Student: The target is a HicB-like antitoxin domain-containing protein, possibly just one domain of it. The site spans a helix, several strands and their neighboring loops, and the binder is an antibody Fv.

The target sequence is MRKVIQFSIYKGDLYYVAEGINIPVVTQGKTLDELINNLKEALQLFLEDEDLSKYDIQTNPAIIANIELNNLIYA

The starting design is VH: QVQLVQSGAEVKKPGSSVKVSCKASGGSFYKHDVHWVRQAPGQGLEWIGRINPYSGNTNYNQKFKGRATITADKSTSTAYMELSSLRSEDTAVYYCARLRPIRTTGSHYWGQGTLVTVSS VL: QIQLTQSPSSLSASVGDRVTITCSASSLVVLFYWYQQKPGKAPKAWIYYTSNLQSGVPSRFSGSGSGTDYTLTISSLQPEDFATYYCQQQGYFRATFGGGTKVEIK

A model of the two together, with the target as the first chain:
């Protein structure tokens, strides 16, 4: 399987949190939309400074996020 | 290694504005999220805001929104923080800093600080 | 906005004492740091991600905590440790600092 950038996304008490599974990036947002935007900015800054081979990640990697869904609503 | 070098001390009158500069030496300015933090005499550290010099995106502590303006000039590798409508309570040392949101050893660097004195 | 409450605001201690400083957050935080500051100097990064010592920080320092409650401990205070210590949390775009703890010679 190709090594891609992976995140775990969950809701804390006030903020959604994105934690890198295979990279050290962590970010937050009050909404999922804000979190995704913050994540994109955090990744861009991280990639400017880092060699992805140190993390066993392929070139031009896809990004996969695992999102915890706790409050399903059935209409 | 990146160094953050700030402009010199300033003495200002109430009601005026101050603009403090922060130059990144070592050449990697656009790769640094720049934060501004102040410290009044005998007091703790207070976050003012940040800028992403690459995108221009900013965020401010609500306390300073409307009075603080943070900008960056990529051509000179310099960030600026302007504080308007100065009061005596704004007397402080103003720091620029790189504060990264990562869980490994960070490149957290602070400038030397700029004393701004507001007196009548 | 997340508030950080440090305790105590100051303490007096002797060389060799064990010192404990606490920091409580108003909501859950993930990225948590400690700084050391000496008079007339900029803060120095001291402990990153809760418990990891910055390069050059003596092993008598330790950090612990999770969620909302965090602690900095100095196991045997040395003369060079008299300083003010600040906790800090970092959301990607926002930083907040505790009020500081001044550690003074008794």
């Amino acid at each position: 399987m190709r090594k891609v950038i992976q995140f775990s996304i969950y809701k804390g008490d006030l903020y959604y949190v994105a934690e890198g599974i295979n990279i050290p990036v962590v970010t937050q947002g009050k909404t999922l939309d804000e979190l995704i935007n913050n994540l994109k900015e955090a990744l861009q800054l991280f990639l400017e400074d880092e060699d992805l081979s140190k993390y066993d990640i392929q070139t031009n990697p896809a990004i996969i996020a695992n999102i915890e869904l706790n409050n399903l609503i059935y209409a | 290694q990146v160094q953050l070098v700030q402009s010199g001390a300033e003495v200002k009158k109430p009601g005026s504005s101050v603009k403090v500069s922060c130059k990144a030496s070592g050449g990697s300015f656009y790769k640094h999220d720049v934060h501004w933090v102040r410290q009044a005499p005998g007091q703790g550290l207070e976050w003012i805001g940040r800028i992403n010099p690459y995108s221009g995106n900013t965020n401010y502590n609500q306390k300073f929104k409307g009075r603080a303006t943070i900008t960056a000039d990529k051509s000179t590798s310099t960030a600026y923080m302007e504080l308007s409508s100065l009061r005596s309570e704004d007397t402080a040392v103003y720091y620029c800093a790189r504060l990264r949101p990562i869980r490994t050893t960070g490149s957290h660097y602070w400038g030397q600080g700029t004393l701004v004195t507001v007196s009548s | 906005q997340i508030q950080l409450t440090q305790s105590p605001s100051s303490l007096s201690a002797s060389v060799g004492d064990r010192v404990t400083i606490t920091c409580s957050a108003s909501s859950l935080v993930v990225l948590f740091y400690w700084y050391q500051q000496k008079p007339g100097k900029a803060p120095k990064a001291w402990i990153y991600y809760t418990s990891n010592l910055q390069s050059g920080v003596p092993s008598r320092f330790s950090g612990s905590g999770s969620g909302t409650d965090y602690t900095l401990t100095i196991s045997s205070l040395q003369p060079e440790d008299f300083a003010t210590y600040y906790c800090q949390q970092q959301g990607y775009f926002r930083a907040t600092f505790g009020g500081g703890t001044k550690v003074e010679i008794k």

How should I read its mutants?

Tutor: As predictions: all the structures and binding effects here are computed, and none is measured. Each mutant is made from and compared with the template, meaning the best design so far. Numbering runs sequentially along each chain rather than following an antibody scheme.

Student: What does heavy p.Asn52Arg do in CDR-H2?

Tutor: It is predicted to impair binding severely. Asn52 lies against Glu41 of the target helix and hydrogen-bonds to it. Arginine might seem a natural partner for glutamate, but the mutant cannot be placed reliably on the target. Perhaps the long side chain lacks room where the short amide fits.

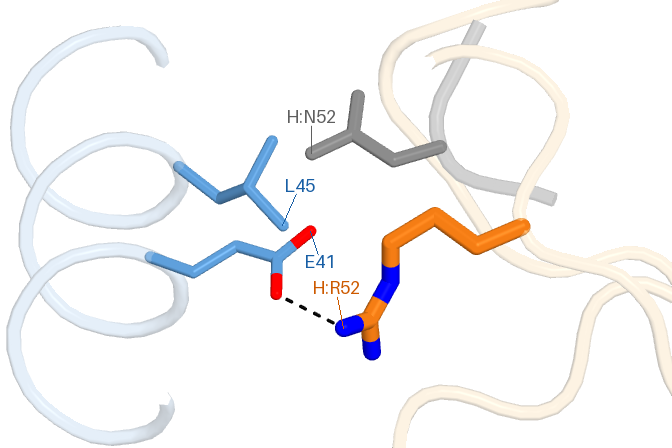
Heavy p.Asn52Arg is shown with target Glu41 and Leu45, with the old side chain in gray, the new one in orange and target residues in blue. Dashes in these pictures mark polar contacts in a single prediction; the text follows the consensus of the predictions, so the two can differ.

Student: And light p.Tyr92Gly, in CDR-L3?

Tutor: The calculation strongly favors it, and this mutant becomes the template. Tyrosine only grazes target Thr27 and Asn38, and glycine grazes those and Gln28, so direct contacts don't explain the gain. Removing the ring may relieve crowding or let the loop bend more comfortably.

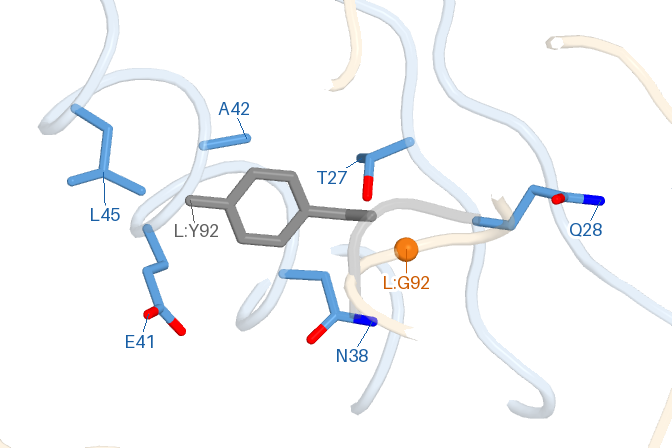
Light p.Tyr92Gly is shown with target Thr27, Gln28, Asn38, Glu41, Ala42 and Leu45.

Student: How does heavy p.Arg100Asn fare in CDR-H3?

Tutor: It is predicted to be highly deleterious. Arg100 forms salt bridges with target Asp49 and Glu50, where the helix gives way to a loop. Asparagine keeps no stable contact, presumably because it has neither the reach nor the charge for this acidic patch.

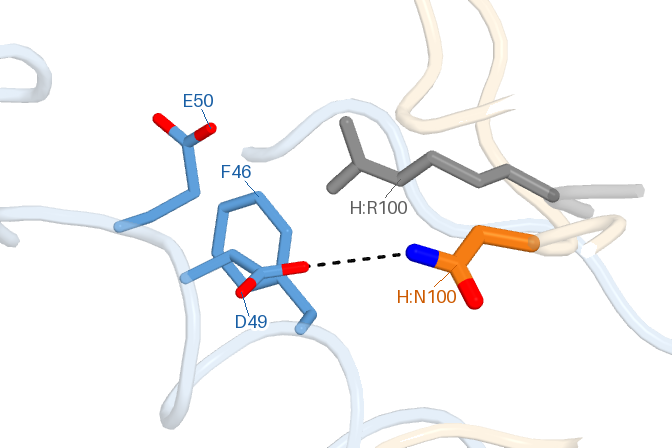
Heavy p.Arg100Asn appears with target Phe46, Asp49 and Glu50.

Student: What about heavy p.Arg103His, in the same loop?

Tutor: That is computed to be unfavorable. Both residues rest against target Pro24 and share a main-chain hydrogen bond with it, but only arginine also bonds to the backbone of target Gly20 and Ile23. Its long side chain, tipped with several donors, probably reaches carbonyls that histidine cannot.

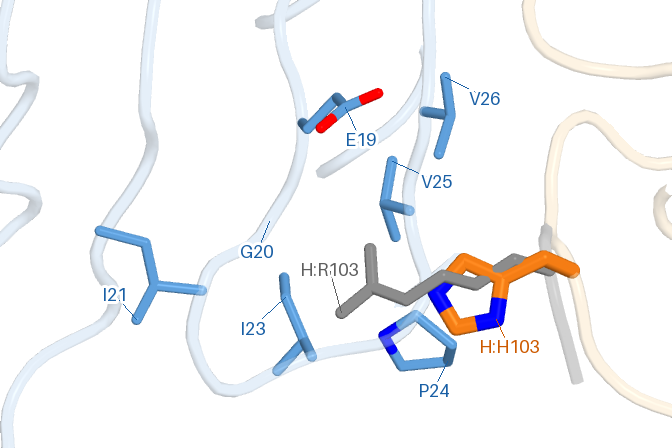
Heavy p.Arg103His is drawn with target residues including Gly20, Ile23 and Pro24.

Student: What happens with heavy p.Tyr54Lys in CDR-H2?

Tutor: It is predicted to be neutral, so the template stands. Tyrosine only brushes target Glu48, whereas lysine lies against it and forms a salt bridge. Meanwhile, heavy Asn52 loses its packing against target Leu45. That loss, or the cost of stripping water from the charges, may cancel the gain.

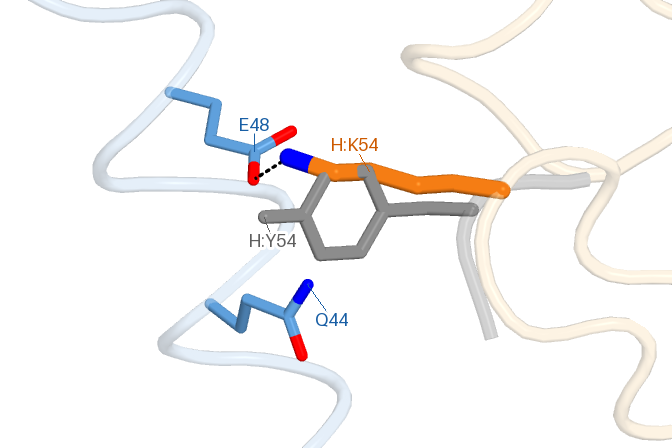
Heavy p.Tyr54Lys is shown with target Gln44 and Glu48.

Student: Suppose heavy p.Tyr54His and p.Asn57Phe in CDR-H2 come with heavy p.Ile102Tyr in CDR-H3?

Tutor: Together they are predicted to impair binding. Ile102 rests on target Pro24, while Tyr102 instead meets Val25, Leu45 and Phe46, hydrogen-bonding to the backbone of the latter two and to Asp49. However, His54 loses the faint contact with target Glu48, and Phe57 gives up asparagine's hydrogen bond and packing with Glu41. Other contacts go too, including heavy Arg100's salt bridge to target Glu50. The losses seem to outweigh the gains, but no single substitution can be blamed.

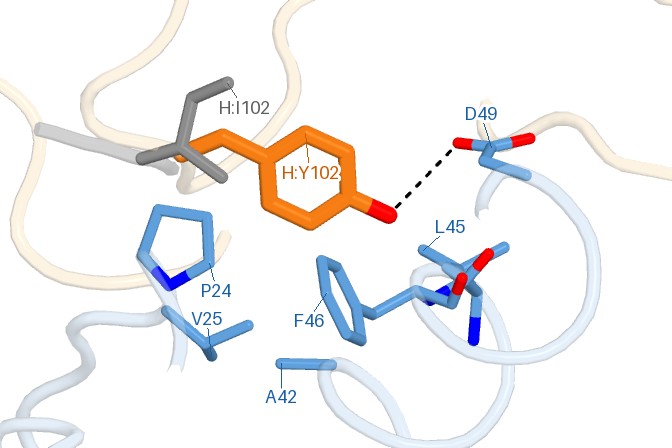
Heavy p.Ile102Tyr appears with target Pro24, Val25, Ala42, Leu45, Phe46 and Asp49.

Student: And heavy p.His32Phe, in CDR-H1?

Tutor: Predicted binding is essentially unchanged, and the template stays. Histidine packs and hydrogen-bonds with target Asp49, while phenylalanine merely skims Leu45. Heavy Arg98 and Arg100 also lose their salt bridges to Asp49. New packing may compensate, with heavy Pro101 meeting target Ala42 and heavy Arg103 meeting target Val26.

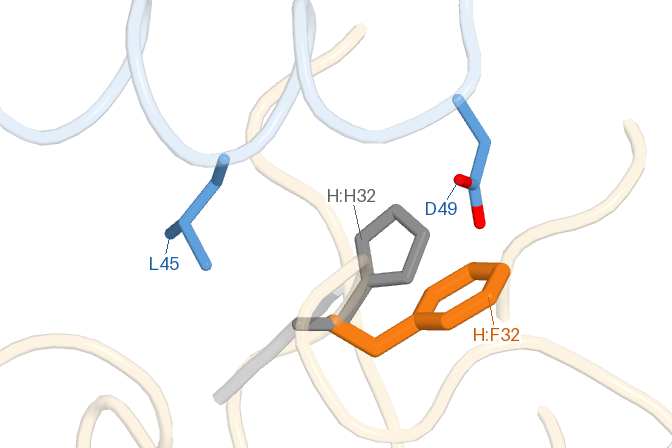
Heavy p.His32Phe is drawn with target Leu45 and Asp49.

Student: What does light p.Phe93Ser do in CDR-L3?

Tutor: It is strongly disfavored by the calculation. The ring lies across Asn38, Glu41 and Ala42 of the target helix, while serine makes no lasting contact. Heavy Asn57 also lets go of Glu41. A small polar group apparently cannot replace that broad nonpolar surface.

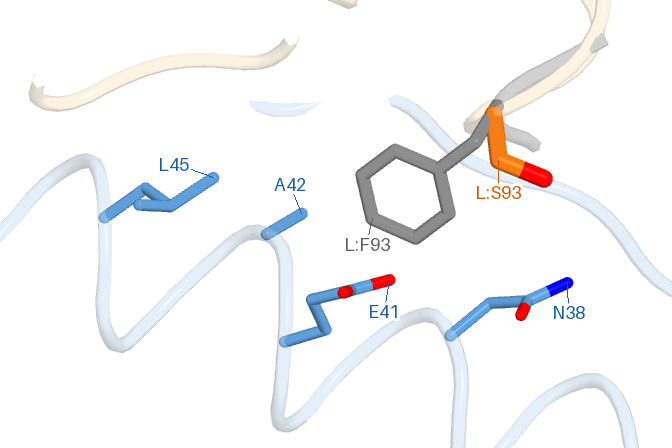
Light p.Phe93Ser is shown with target Asn38, Glu41, Ala42 and Leu45.

Student: How about light p.Leu28Ser in CDR-L1?

Tutor: This one is predicted to be neutral and is not kept. Leucine sits against Gly12 and Asp13 in a target loop, and its backbone hydrogen-bonds to Asp13. Serine loses Gly12 but retains both Asp13 contacts and adds another hydrogen bond there, plausibly an even trade.

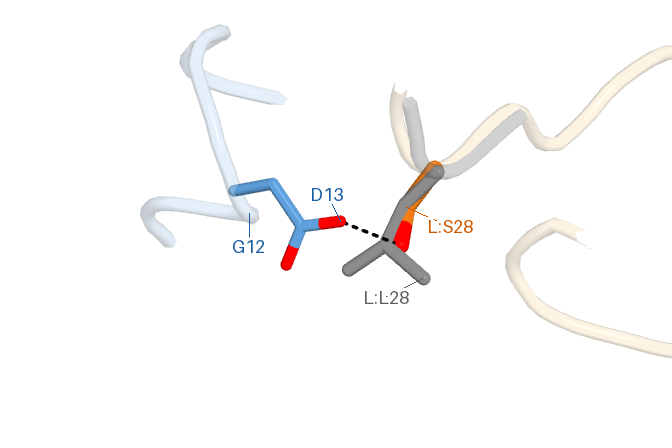
Light p.Leu28Ser appears with target Gly12 and Asp13.

Student: Back in CDR-L3, what of light p.Phe93Tyr?

Tutor: It is predicted to be deleterious. Of phenylalanine's target partners, tyrosine keeps Asn38 and loses Glu41 and Ala42. Heavy Asn57 again parts from Glu41, although heavy Tyr54 gains packing with target Gln44. The added hydroxyl may shift the ring out of its seat on the helix.

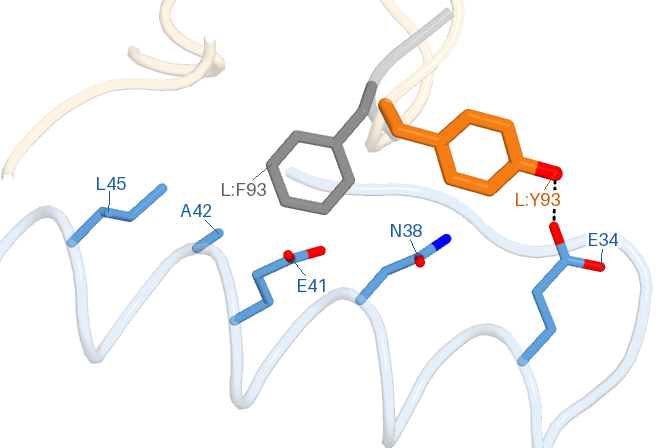
Light p.Phe93Tyr is drawn with target Glu34, Asn38, Glu41, Ala42 and Leu45.

Student: What follows from heavy p.Pro101Gln in CDR-H3?

Tutor: It is predicted to improve binding and joins the template. Glutamine preserves proline's main-chain hydrogen bond with Val26 on a target strand and also reaches Ala42 on the helix. Heavy Arg103 gains packing with Val26, and the backbones of light Leu28 and Gly92 bond to target Gln28 and Thr27, respectively, though Leu28 stops packing against Asp13. Releasing proline's constraint may let both chains settle along the strand.

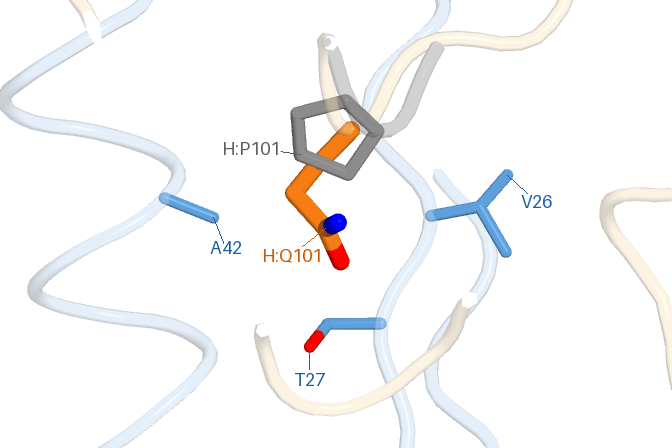
Heavy p.Pro101Gln is shown with target Val26, Thr27 and Ala42.

Student: What about heavy p.Lys31Val and p.Asp33Ile in CDR-H1, with light p.Leu28Glu?

Tutor: The combination is computed to be unfavorable. Lys31 lies against target Glu48, while valine only skims the helix. Ile33 keeps the contact with target Leu45 and removes aspartate's negative charge beside Glu41. Light Glu28 keeps the backbone bonds but presses a negative charge against target Asp13. That repulsion and the lost lysine contact could both contribute, but their effects aren't separated.

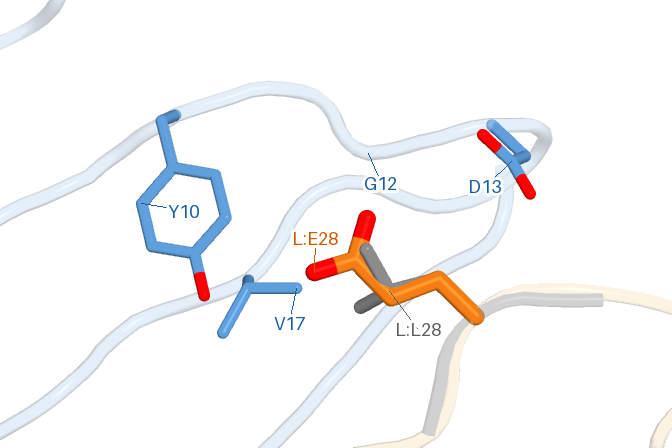
Light p.Leu28Glu appears with target Tyr10, Gly12, Asp13 and Val17.

Student: And light p.Gly91Arg, in CDR-L3?

Tutor: Binding is predicted to be greatly impaired. Glycine makes only glancing contact with target Gln28, and the mutant has no dependable binding geometry, so its contacts are unknown. The position may have little room for a side chain, or the loop may need glycine's flexibility.

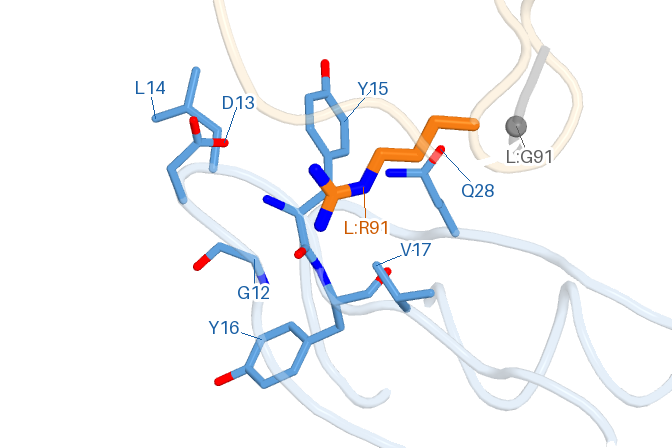
Light p.Gly91Arg is overlaid on the template's pose, with target Gly12 through Val17 and Gln28.

Student: How do heavy p.Arg50Phe, light p.Ser27Gly and light p.Tyr49Phe fare together?

Tutor: They are computed to be very unfavorable. In CDR-H2, phenylalanine cannot keep Arg50's salt bridge to target Glu41, and heavy Asn52 loses hold of that residue too, although heavy Asp33's like charge is no longer close to it. In CDR-L1, glycine loosens serine's packing against target Leu14, and in CDR-L2, Phe49 loses a faint contact with target Glu19. Disrupted bonding around Glu41 is a plausible cause, but this mutant doesn't isolate it.

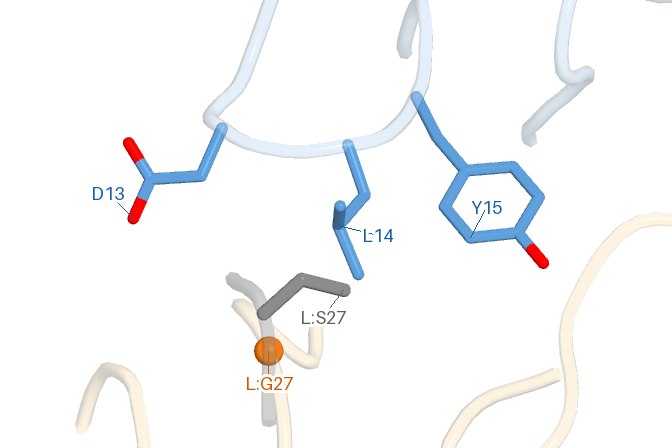
Light p.Ser27Gly is drawn with target Asp13, Leu14 and Tyr15.

Student: What does light p.Tyr49Pro do alone?

Tutor: The calculation disfavors it. Proline loses tyrosine's marginal contact with target Glu19. Heavy Arg103 gains a salt bridge to Glu19 but drops its bond to the target's Ile23 backbone, while heavy Gln101 and light Val30 add contacts with target Val26 and Gln28, respectively. These mixed changes don't clearly explain the outcome; proline may strain CDR-L2.

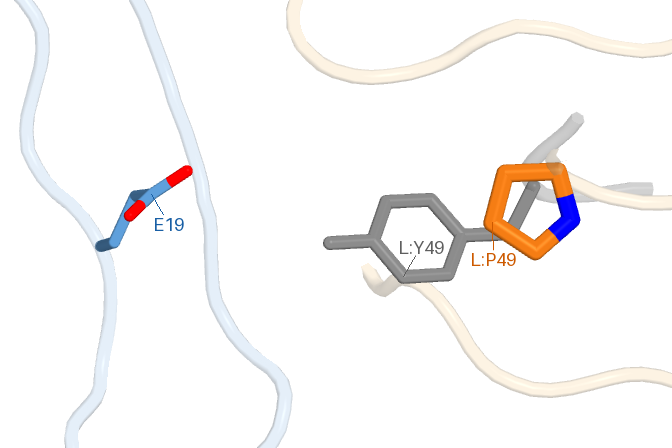
Light p.Tyr49Pro is shown with target Glu19.

Student: And heavy p.Tyr54Phe and p.Arg103Asn, with light p.Ser27Gly?

Tutor: This mutant is predicted to be strongly deleterious. Asn103 retains the contacts with target Pro24 and Val26 but lacks arginine's bonds to the Gly20 and Ile23 backbone. Heavy Phe54 and light Gly27 hardly meet target Glu48 and Leu14, where the template's residues pack, and light Leu28 loses its bond to target Gln28. The loss at heavy 103 echoes the histidine mutant, though the other substitutions may share responsibility.

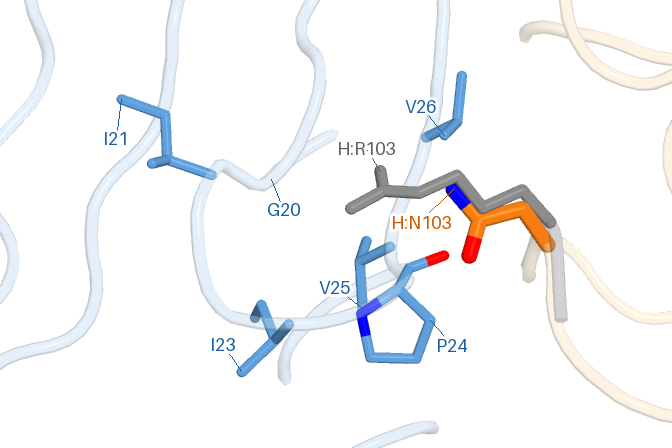
Heavy p.Arg103Asn appears with target residues including Gly20, Ile23, Pro24 and Val26.

Student: What about heavy p.Thr105Glu with light p.Leu28Ile and p.Gln90Leu?

Tutor: The set is predicted to be beneficial and gives the new template. Ile28 keeps leucine's backbone bonds to target Asp13 and Gln28 and adds packing against Gly12 and Asp13. Neither residue at heavy 105 in CDR-H3 holds a target contact, and both at light 90 in CDR-L3 just brush target Gln28. Elsewhere, heavy Lys31 gains packing and a salt bridge with target Asp49. A snugger loop and that charge pair may account for the gain, but the credit belongs to the set.

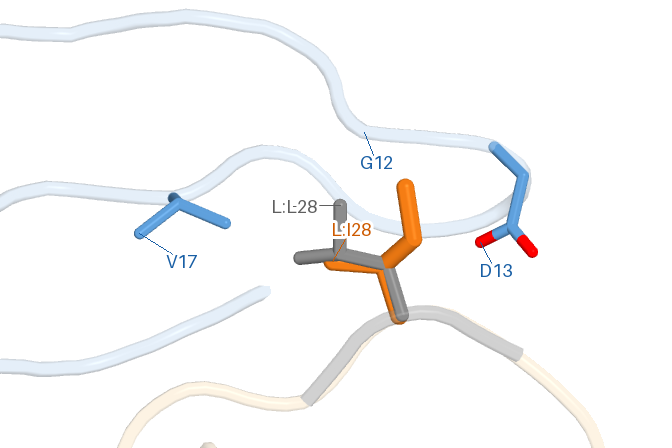
Light p.Leu28Ile is drawn with target Gly12, Asp13 and Val17.

Student: Which design comes out best overall?

Tutor: That template, which is predicted to bind far better than the start and has a confidently modelled interface. It carries heavy p.Pro101Gln and p.Thr105Glu, with light p.Leu28Ile, p.Gln90Leu and p.Tyr92Gly.

Its sequence is VH: QVQLVQSGAEVKKPGSSVKVSCKASGGSFYKHDVHWVRQAPGQGLEWIGRINPYSGNTNYNQKFKGRATITADKSTSTAYMELSSLRSEDTAVYYCARLRQIRTEGSHYWGQGTLVTVSS VL: QIQLTQSPSSLSASVGDRVTITCSASSIVVLFYWYQQKPGKAPKAWIYYTSNLQSGVPSRFSGSGSGTDYTLTISSLQPEDFATYYCQQLGGFRATFGGGTKVEIK

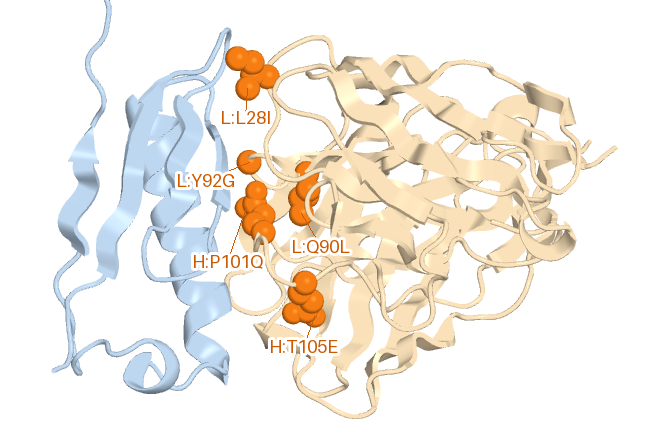
The whole final complex shows the target in pale blue and the binder in pale orange, with side chains that differ from the start as orange spheres.

Student: So what does this target want from a binder?

Tutor: On the target helix, the predictions favor phenylalanine at light 93 and polar partners around Glu41: a short amide at heavy 52 and, judging from combined mutants, heavy Arg50 and Asn57. The helix's acidic end appears to suit positive side chains. Heavy Lys31 pairs there in the final design, and arginine is strongly preferred to asparagine at heavy 100 where tested, although its salt bridges are absent from the final interface.

Along the target's strands and loops, they favor arginine at heavy 103 to reach the backbone, glutamine over proline at heavy 101, and nonpolar packing around Pro24 to Val26, as heavy Ile102 and light Val30 and Leu31 supply. Light 28 accepts leucine, serine or isoleucine, while glycine is preferred to the bulky alternatives tried at light 91 and 92.

The predictions argue against arginine at heavy 52, shorter side chains at heavy 103, serine or tyrosine at light 93, proline at light 49 and, less certainly, a negative charge beside target Asp13. They favor preserving the existing network, since a new contact can bring no benefit when others are lost.